Design review of a minibinder against a PLAT domain-containing protein

The binder covers a face of beta strands and its bordering loops on a PLAT domain-containing protein from a Limisphaerales bacterium. The strands present mostly hydrophobic side chains with a few polar ones among them, and the loops carry both acidic and basic residues.

Target sequence: MAKLRKLKLSLKTGSEPFSGTDAHLYLVMVGPNAERVYRVPTKPGDLEVGKLDIYPAECPDGPEPEDIVSVLLINGMDGNNPAWRILWARLEAVDASGRSWLLADAMIERWLDSTDARAPLAFVPLRRPFAQLEVEDVVGPPVCQLTLIQ

Starting binder, a helical protein of 93 residues: MKEMIKIAEKFLDINEDDDIDEYIDDVNKLLKLLGEIKNKVQRRFIRYVLKKLYKLLKKESITDNDWKEIRGYARVIILLLKFIDNFKEFLKQ

Co-folded model of the target and the binder:
Amino acid sequence: MAKLRKLKLSLKTGSEPFSGTDAHLYLVMVGPNAERVYRVPTKPGDLEVGKLDIYPAECPDGPEPEDIVSVLLINGMDGNNPAWRILWARLEAVDASGRSWLLADAMIERWLDSTDARAPLAFVPLRRPFAQLEVEDVVGPPVCQLTLIQ
Amino acid sequence: MKEMIKIAEKFLDINEDDDIDEYIDDVNKLLKLLGEIKNKVQRRFIRYVLKKLYKLLKKESITDNDWKEIRGYARVIILLLKFIDNFKEFLKQ
């Protein structure tokens, strides 16, 4: 398959009080021979309670879809209010042939934090098999059945 | 923690010619050493990946895609362990 060229990450912050974060976030794609780290380009006002934020990212030397074994979100635990509750994530990609893929669309429902009862990272459950998509704007999460891997 | 990382790093060079039983023994060693990790969520994440790795290594016929998954899960374990180790170093300051 062609290498991925672009990513679009959609993150829904939980609605519980203090679910938001001002920390930097990282998306990590792990394959058999390498991991790839993408800093999520957050802006002031992003990742607030109940908010949906959408992040396109260039991926010019991205993996082939078949070389994606695992995807993680990492909370850098910086900033003033670093703890974050993620509700769900959606990960879309465009490969070098122009095909669009749905790699993940899953409920996560975890606090990403450094306290003893939490961890500052979570797996993003991957959709297997990856679905080919028409390219379009995403306004909200698709209606789908979730499988939690955690 | 250094011992766990050292064991996990052996998996980066795994190939079909290696003695699979040695790697299965290493997974069991890592599972036993998880008690050194006090954070229960972090233990659960690493245990989850270790069990996936164990299941793949126990297959009677390991496919090319399975080898990719084995190496990928090994990288995940190493990443998680190094992250935990760095966090502990930060707390020592």

At the start, binder helix 3 lies against target Leu121 to Phe123, while helix 4 runs from target Pro32 across to Ile74. All structures and outcomes here are model predictions, and experiments might show something different. Each step mutates the incumbent, meaning the best binder so far, and is judged against it.

1. When p.Tyr73Asn and p.Val76Thr are applied, binding is predicted to strengthen. Both sit in helix 4. Tyr73 rests on target Val69, which the smaller Asn73 only grazes. Thr76 gives up valine's contact with target Val30, keeps Phe123 and adds a hydrogen bond to Ser70, while binder Leu80 also reaches Phe123. Pairing the serine's hydroxyl plausibly helps, but neither mutation is tested alone. Both are carried forward.

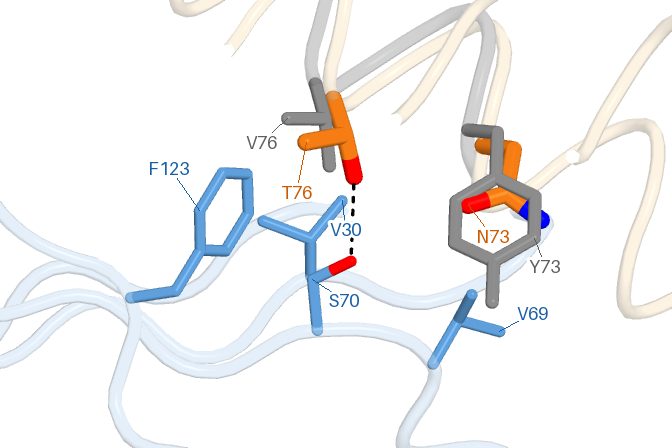
Binder p.Tyr73Asn and p.Val76Thr, with old side chains gray, new ones orange, and target Val30, Val69, Ser70 and Phe123 blue. Throughout, dashed lines are the polar contacts of just the one model drawn; the description keeps to bonds found in a majority of the models.

2. In this binder, p.Leu79Gln with p.Gln93Phe sharply reduces predicted binding. In the incumbent, Leu79 of helix 4 leans on target Glu35, and the terminal Gln93 brushes target Ile149 and Gln150. The variant cannot be placed reliably on the target, so contacts do not show which mutation does the harm. Neither is kept.

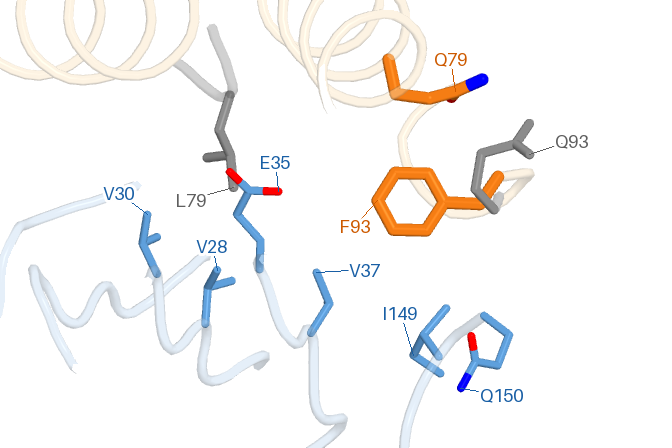
Binder p.Leu79Gln and p.Gln93Phe with target Val28, Val30, Glu35, Val37, Ile149 and Gln150.

3. With p.Phe83Tyr, binding holds steady, per the model. Phe83 in helix 4 lies against target Ile74, Pro120 and Leu121, whereas the more polar tyrosine retains only Ile74. The other contacts appear dispensable, and the incumbent stays.

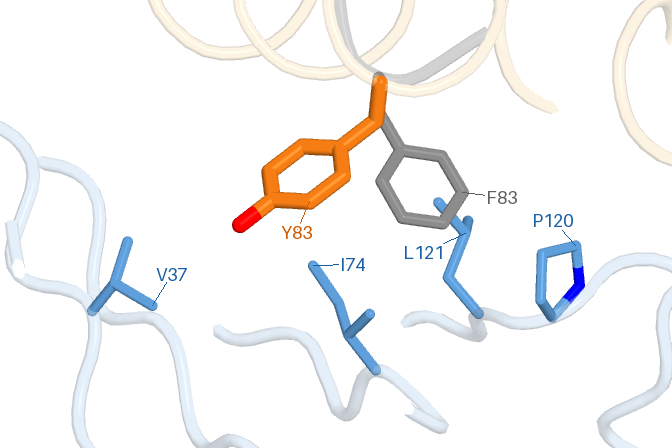
Binder p.Phe83Tyr with target Val37, Ile74, Pro120 and Leu121.

4. The variant carrying p.Val41Phe and p.Leu79Pro seems, in the model, to bind far less strongly than the incumbent. Val41 in helix 3 ordinarily meets target Arg118 and Ala119, and Leu79 meets target Glu35, but no dependable arrangement emerges for the variant. Phenylalanine might crowd the target loop, or proline might disrupt helix 4. The effects cannot be separated, and both mutations are dropped.

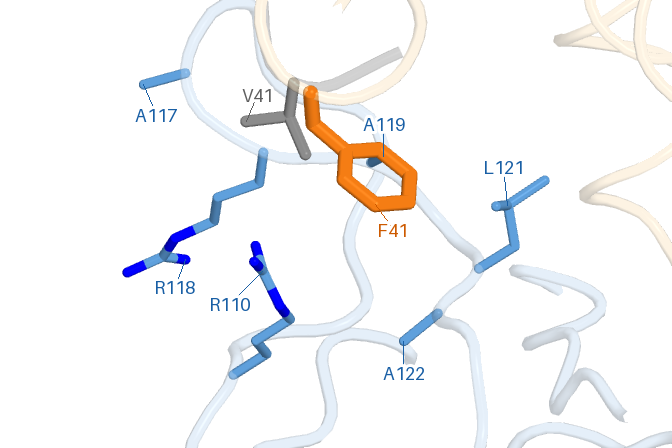
Binder p.Val41Phe, overlaid on the earlier design's pose, with target Arg110, Arg118, Ala119 and Leu121.

5. Incorporating p.Phe45Gln is expected to boost affinity. Phe45 in helix 3 spreads over target Arg110, Leu121, Ala122 and Phe123. Gln45 still touches Phe123 and forms a hydrogen bond with the Leu121 backbone, suggesting that this strand rewards a polar partner more than broad aromatic cover. Farther off, binder Phe90 and Leu91 gain contact with target Val37 and Ile74 respectively, while binder Leu80 leaves Phe123. The mutation is kept.

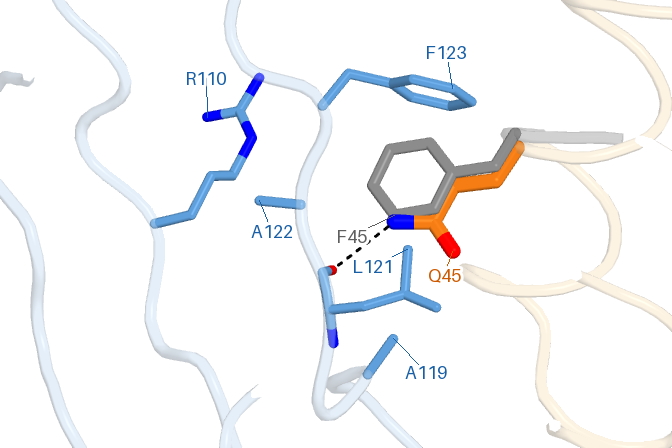
Binder p.Phe45Gln with target Arg110, Leu121, Ala122 and Phe123.

6. When p.Leu79Val is applied, the modelled hold on the target strengthens. Both side chains rest on target Glu35, so local contacts do not explain the gain. Binder Gln93 acquires a hydrogen bond to the backbone of target Gly76, perhaps because a shorter hydrophobic residue lets the binder settle differently. Val79 joins the incumbent.

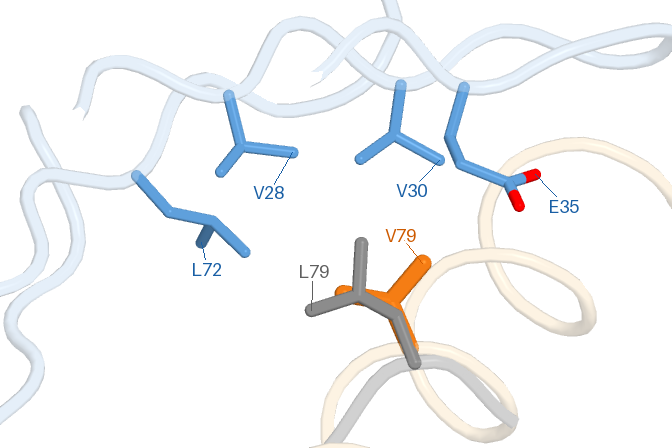
Binder p.Leu79Val with target Val28, Val30, Glu35 and Leu72.

7. In this binder, p.Arg71His with p.Arg75Gln leaves predicted binding about the same. In helix 4, His71 touches target Pro32 as arginine does. Arg75 forms a salt bridge with target Glu35 and hydrogen bonds to the backbone of Pro32 and Asn33. Gln75 loses these but offers Glu35 a neutral hydrogen bond, which may be enough. Neither mutation is adopted.

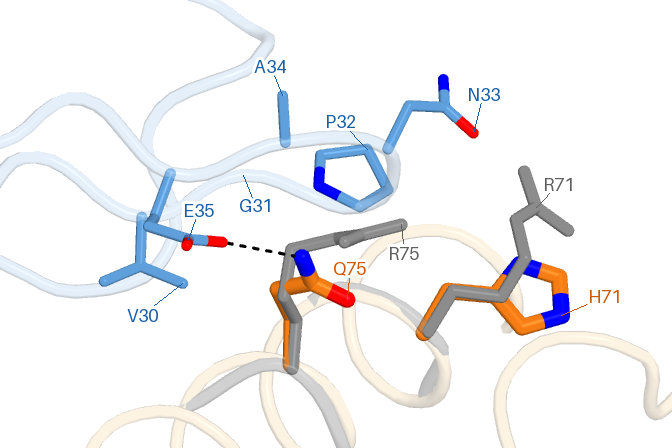
Binder p.Arg71His and p.Arg75Gln with target Val30 through Glu35.

8. With p.Phe87Pro, computed binding holds steady. Phe87 in helix 5 covers target Gly76, Met77 and Pro120, while proline makes no lasting contact. The ring's packing against these loops therefore seems to add little. The incumbent is unchanged.

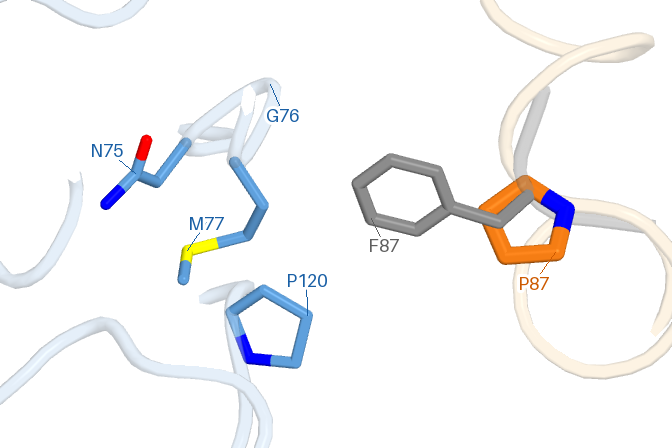
Binder p.Phe87Pro with target Asn75, Gly76, Met77 and Pro120.

9. The p.Val49Thr variant is predicted to bind about as strongly as the incumbent. Val49 in helix 3 sits against target Phe123, which the similarly shaped but more polar threonine only skims. This contact is probably minor, and Val49 stays.

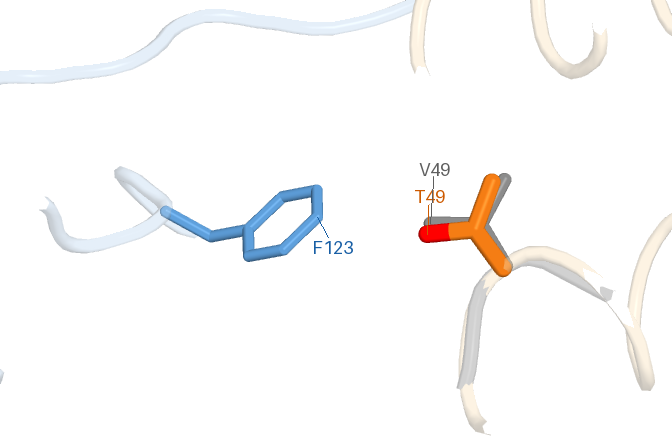
Binder p.Val49Thr with target Phe123.

10. Incorporating p.Phe83Leu is not expected to alter affinity appreciably. Like tyrosine in step 3, leucine keeps target Ile74 and loses Pro120 and Leu121. Binder Gln45 and Phe87 pick up packing against target Leu121 and Ile74 respectively, which may compensate. An aromatic ring looks unnecessary here, but the incumbent stands.

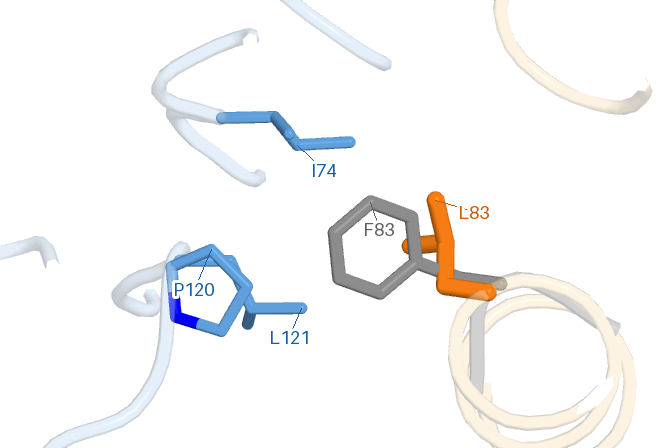
Binder p.Phe83Leu with target Ile74, Pro120 and Leu121.

11. When p.Phe90Leu is applied, binding is predicted to weaken. Phe90 in helix 5 lies on target Val37, and its backbone hydrogen-bonds to target Gln150. Leu90 sustains neither contact, and the salt bridge from binder Glu69 to target Arg128 also disappears. Leucine probably lacks the reach and flat surface that hold this helix down. Phe90 is retained.

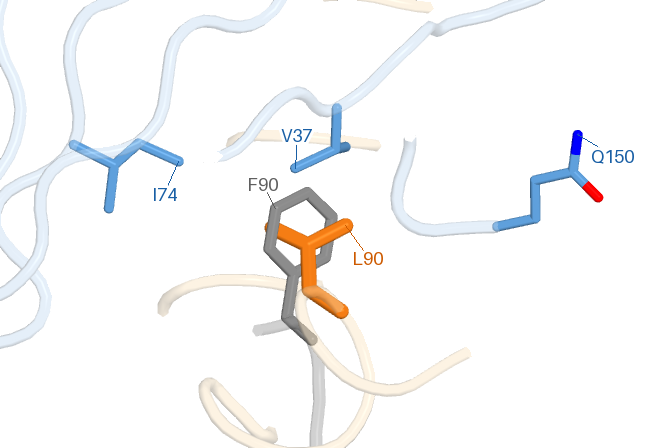
Binder p.Phe90Leu with target Val37, Ile74 and Gln150.

12. In this binder, p.Lys68Arg with p.Phe87Leu makes little difference to modelled binding. Arg68 in helix 4 stays against target Pro32 but, despite its charge, loses lysine's salt bridge to target Asp67. Leu87 only brushes the target loops that Phe87 covers, a tolerance consistent with step 8. Neither mutation is carried forward.

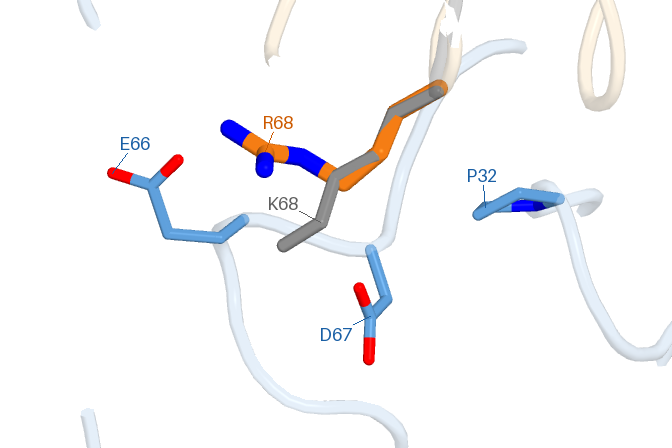
Binder p.Lys68Arg with target Pro32, Glu66 and Asp67.

13. With p.Asn39Ser, binding stays level, per the model. Asn39, in a binder loop, hydrogen-bonds to the backbone of target Thr115 and Arg118, and serine bonds to that of Asp116 instead. Either small polar side chain apparently finds a partner in this target loop. Asn39 remains.

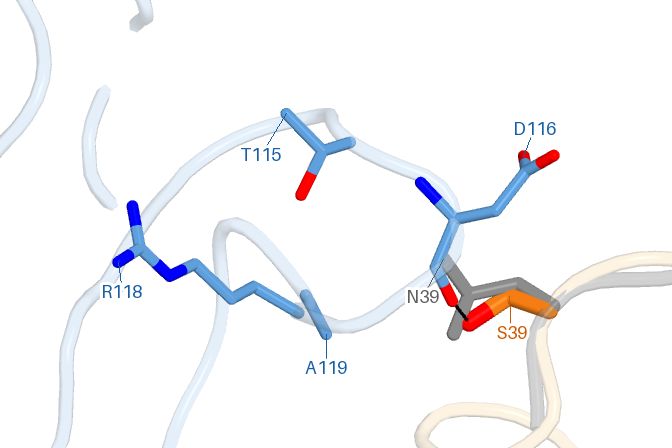
Binder p.Asn39Ser with target Thr115, Asp116, Arg118 and Ala119.

14. The variant carrying p.Thr76Ser and p.Phe90Leu is computed to bind far less strongly than the incumbent. Ser76 preserves the hydrogen bond to target Ser70 but loses the packing there, and Leu90 again disengages. Binder Gln45 loses target Phe123 and binder Gln93 loses target Gly76, although binder Leu80 regains Phe123. The drop exceeds that of p.Phe90Leu alone, suggesting that threonine's methyl group matters, at least once Phe90 is gone. Both mutations are discarded.

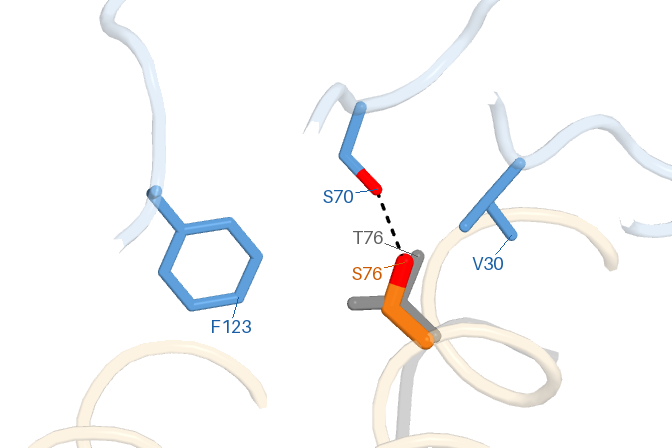
Binder p.Thr76Ser with target Val30, Ser70 and Phe123.

15. Incorporating p.Arg75Met is expected to reduce affinity. Methionine touches only target Ala34, giving up arginine's wider packing, its backbone hydrogen bonds and its salt bridge to target Glu35. The distant hydrogen bonds from binder Phe90 and Gln93 vanish too. Since glutamine is tolerated in step 7, the missing ingredient is likely hydrogen bonding more than charge. Arg75 stays.

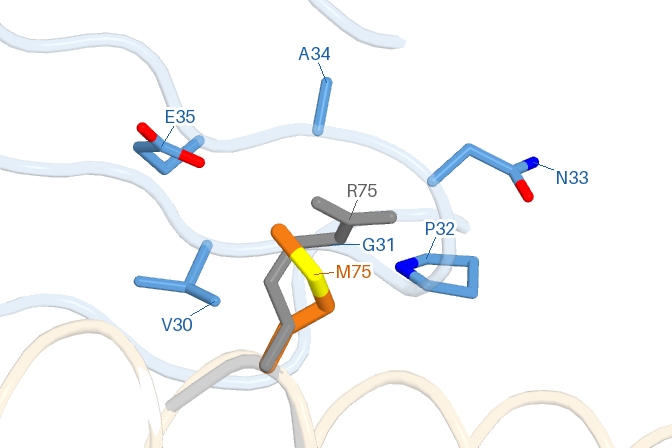
Binder p.Arg75Met with target Val30 through Glu35.

16. When p.Lys68Tyr is applied, predicted binding remains much the same. Tyrosine keeps target Pro32 and trades the Asp67 salt bridge for packing against target Glu66 and Asp67. Binder Val79 gains target Val30, while binder Glu69 loses target Arg128. As in step 12, the bridge to Asp67 appears optional. The incumbent stands.

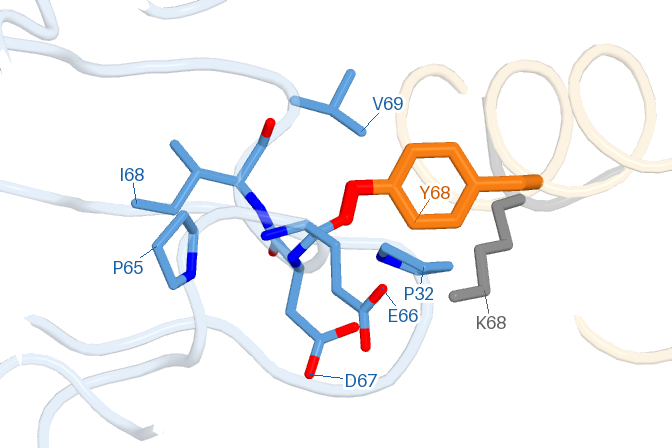
Binder p.Lys68Tyr with target Pro32 and Pro65 through Val69.

The best design is the incumbent from step 6, carrying p.Phe45Gln, p.Tyr73Asn, p.Val76Thr and p.Leu79Val. It is predicted to bind far better than the start, and its interface is modelled with confidence.

Final binder: MKEMIKIAEKFLDINEDDDIDEYIDDVNKLLKLLGEIKNKVQRRQIRYVLKKLYKLLKKESITDNDWKEIRGNARTIIVLLKFIDNFKEFLKQ

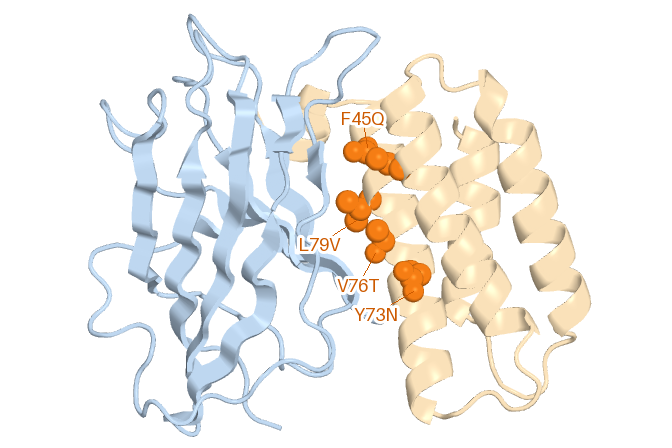
The whole final complex, with the target pale blue, the binder pale orange and side chains that differ from the start as orange spheres.

The predictions favor a binder that pairs with this target's polar groups as well as covering its hydrophobic ones. They favor glutamine at binder position 45 for the backbone of target Leu121, and threonine at 76 for target Ser70, though the latter's gain is seen only together with Asn73. Position 75 needs a hydrogen-bonding side chain facing target Glu35, position 79 a compact valine, and position 90 a phenylalanine reaching target Val37. Binder positions 39, 49, 68, 71, 83 and 87 accept the substitutions tried, with every version of 83 still touching target Ile74.

The predictions argue against methionine at 75 and leucine at 90, especially the latter with serine at 76. Glutamine or proline at 79 and phenylalanine at 41 or 93 also warrant caution, although each is seen only as half of a damaging pair.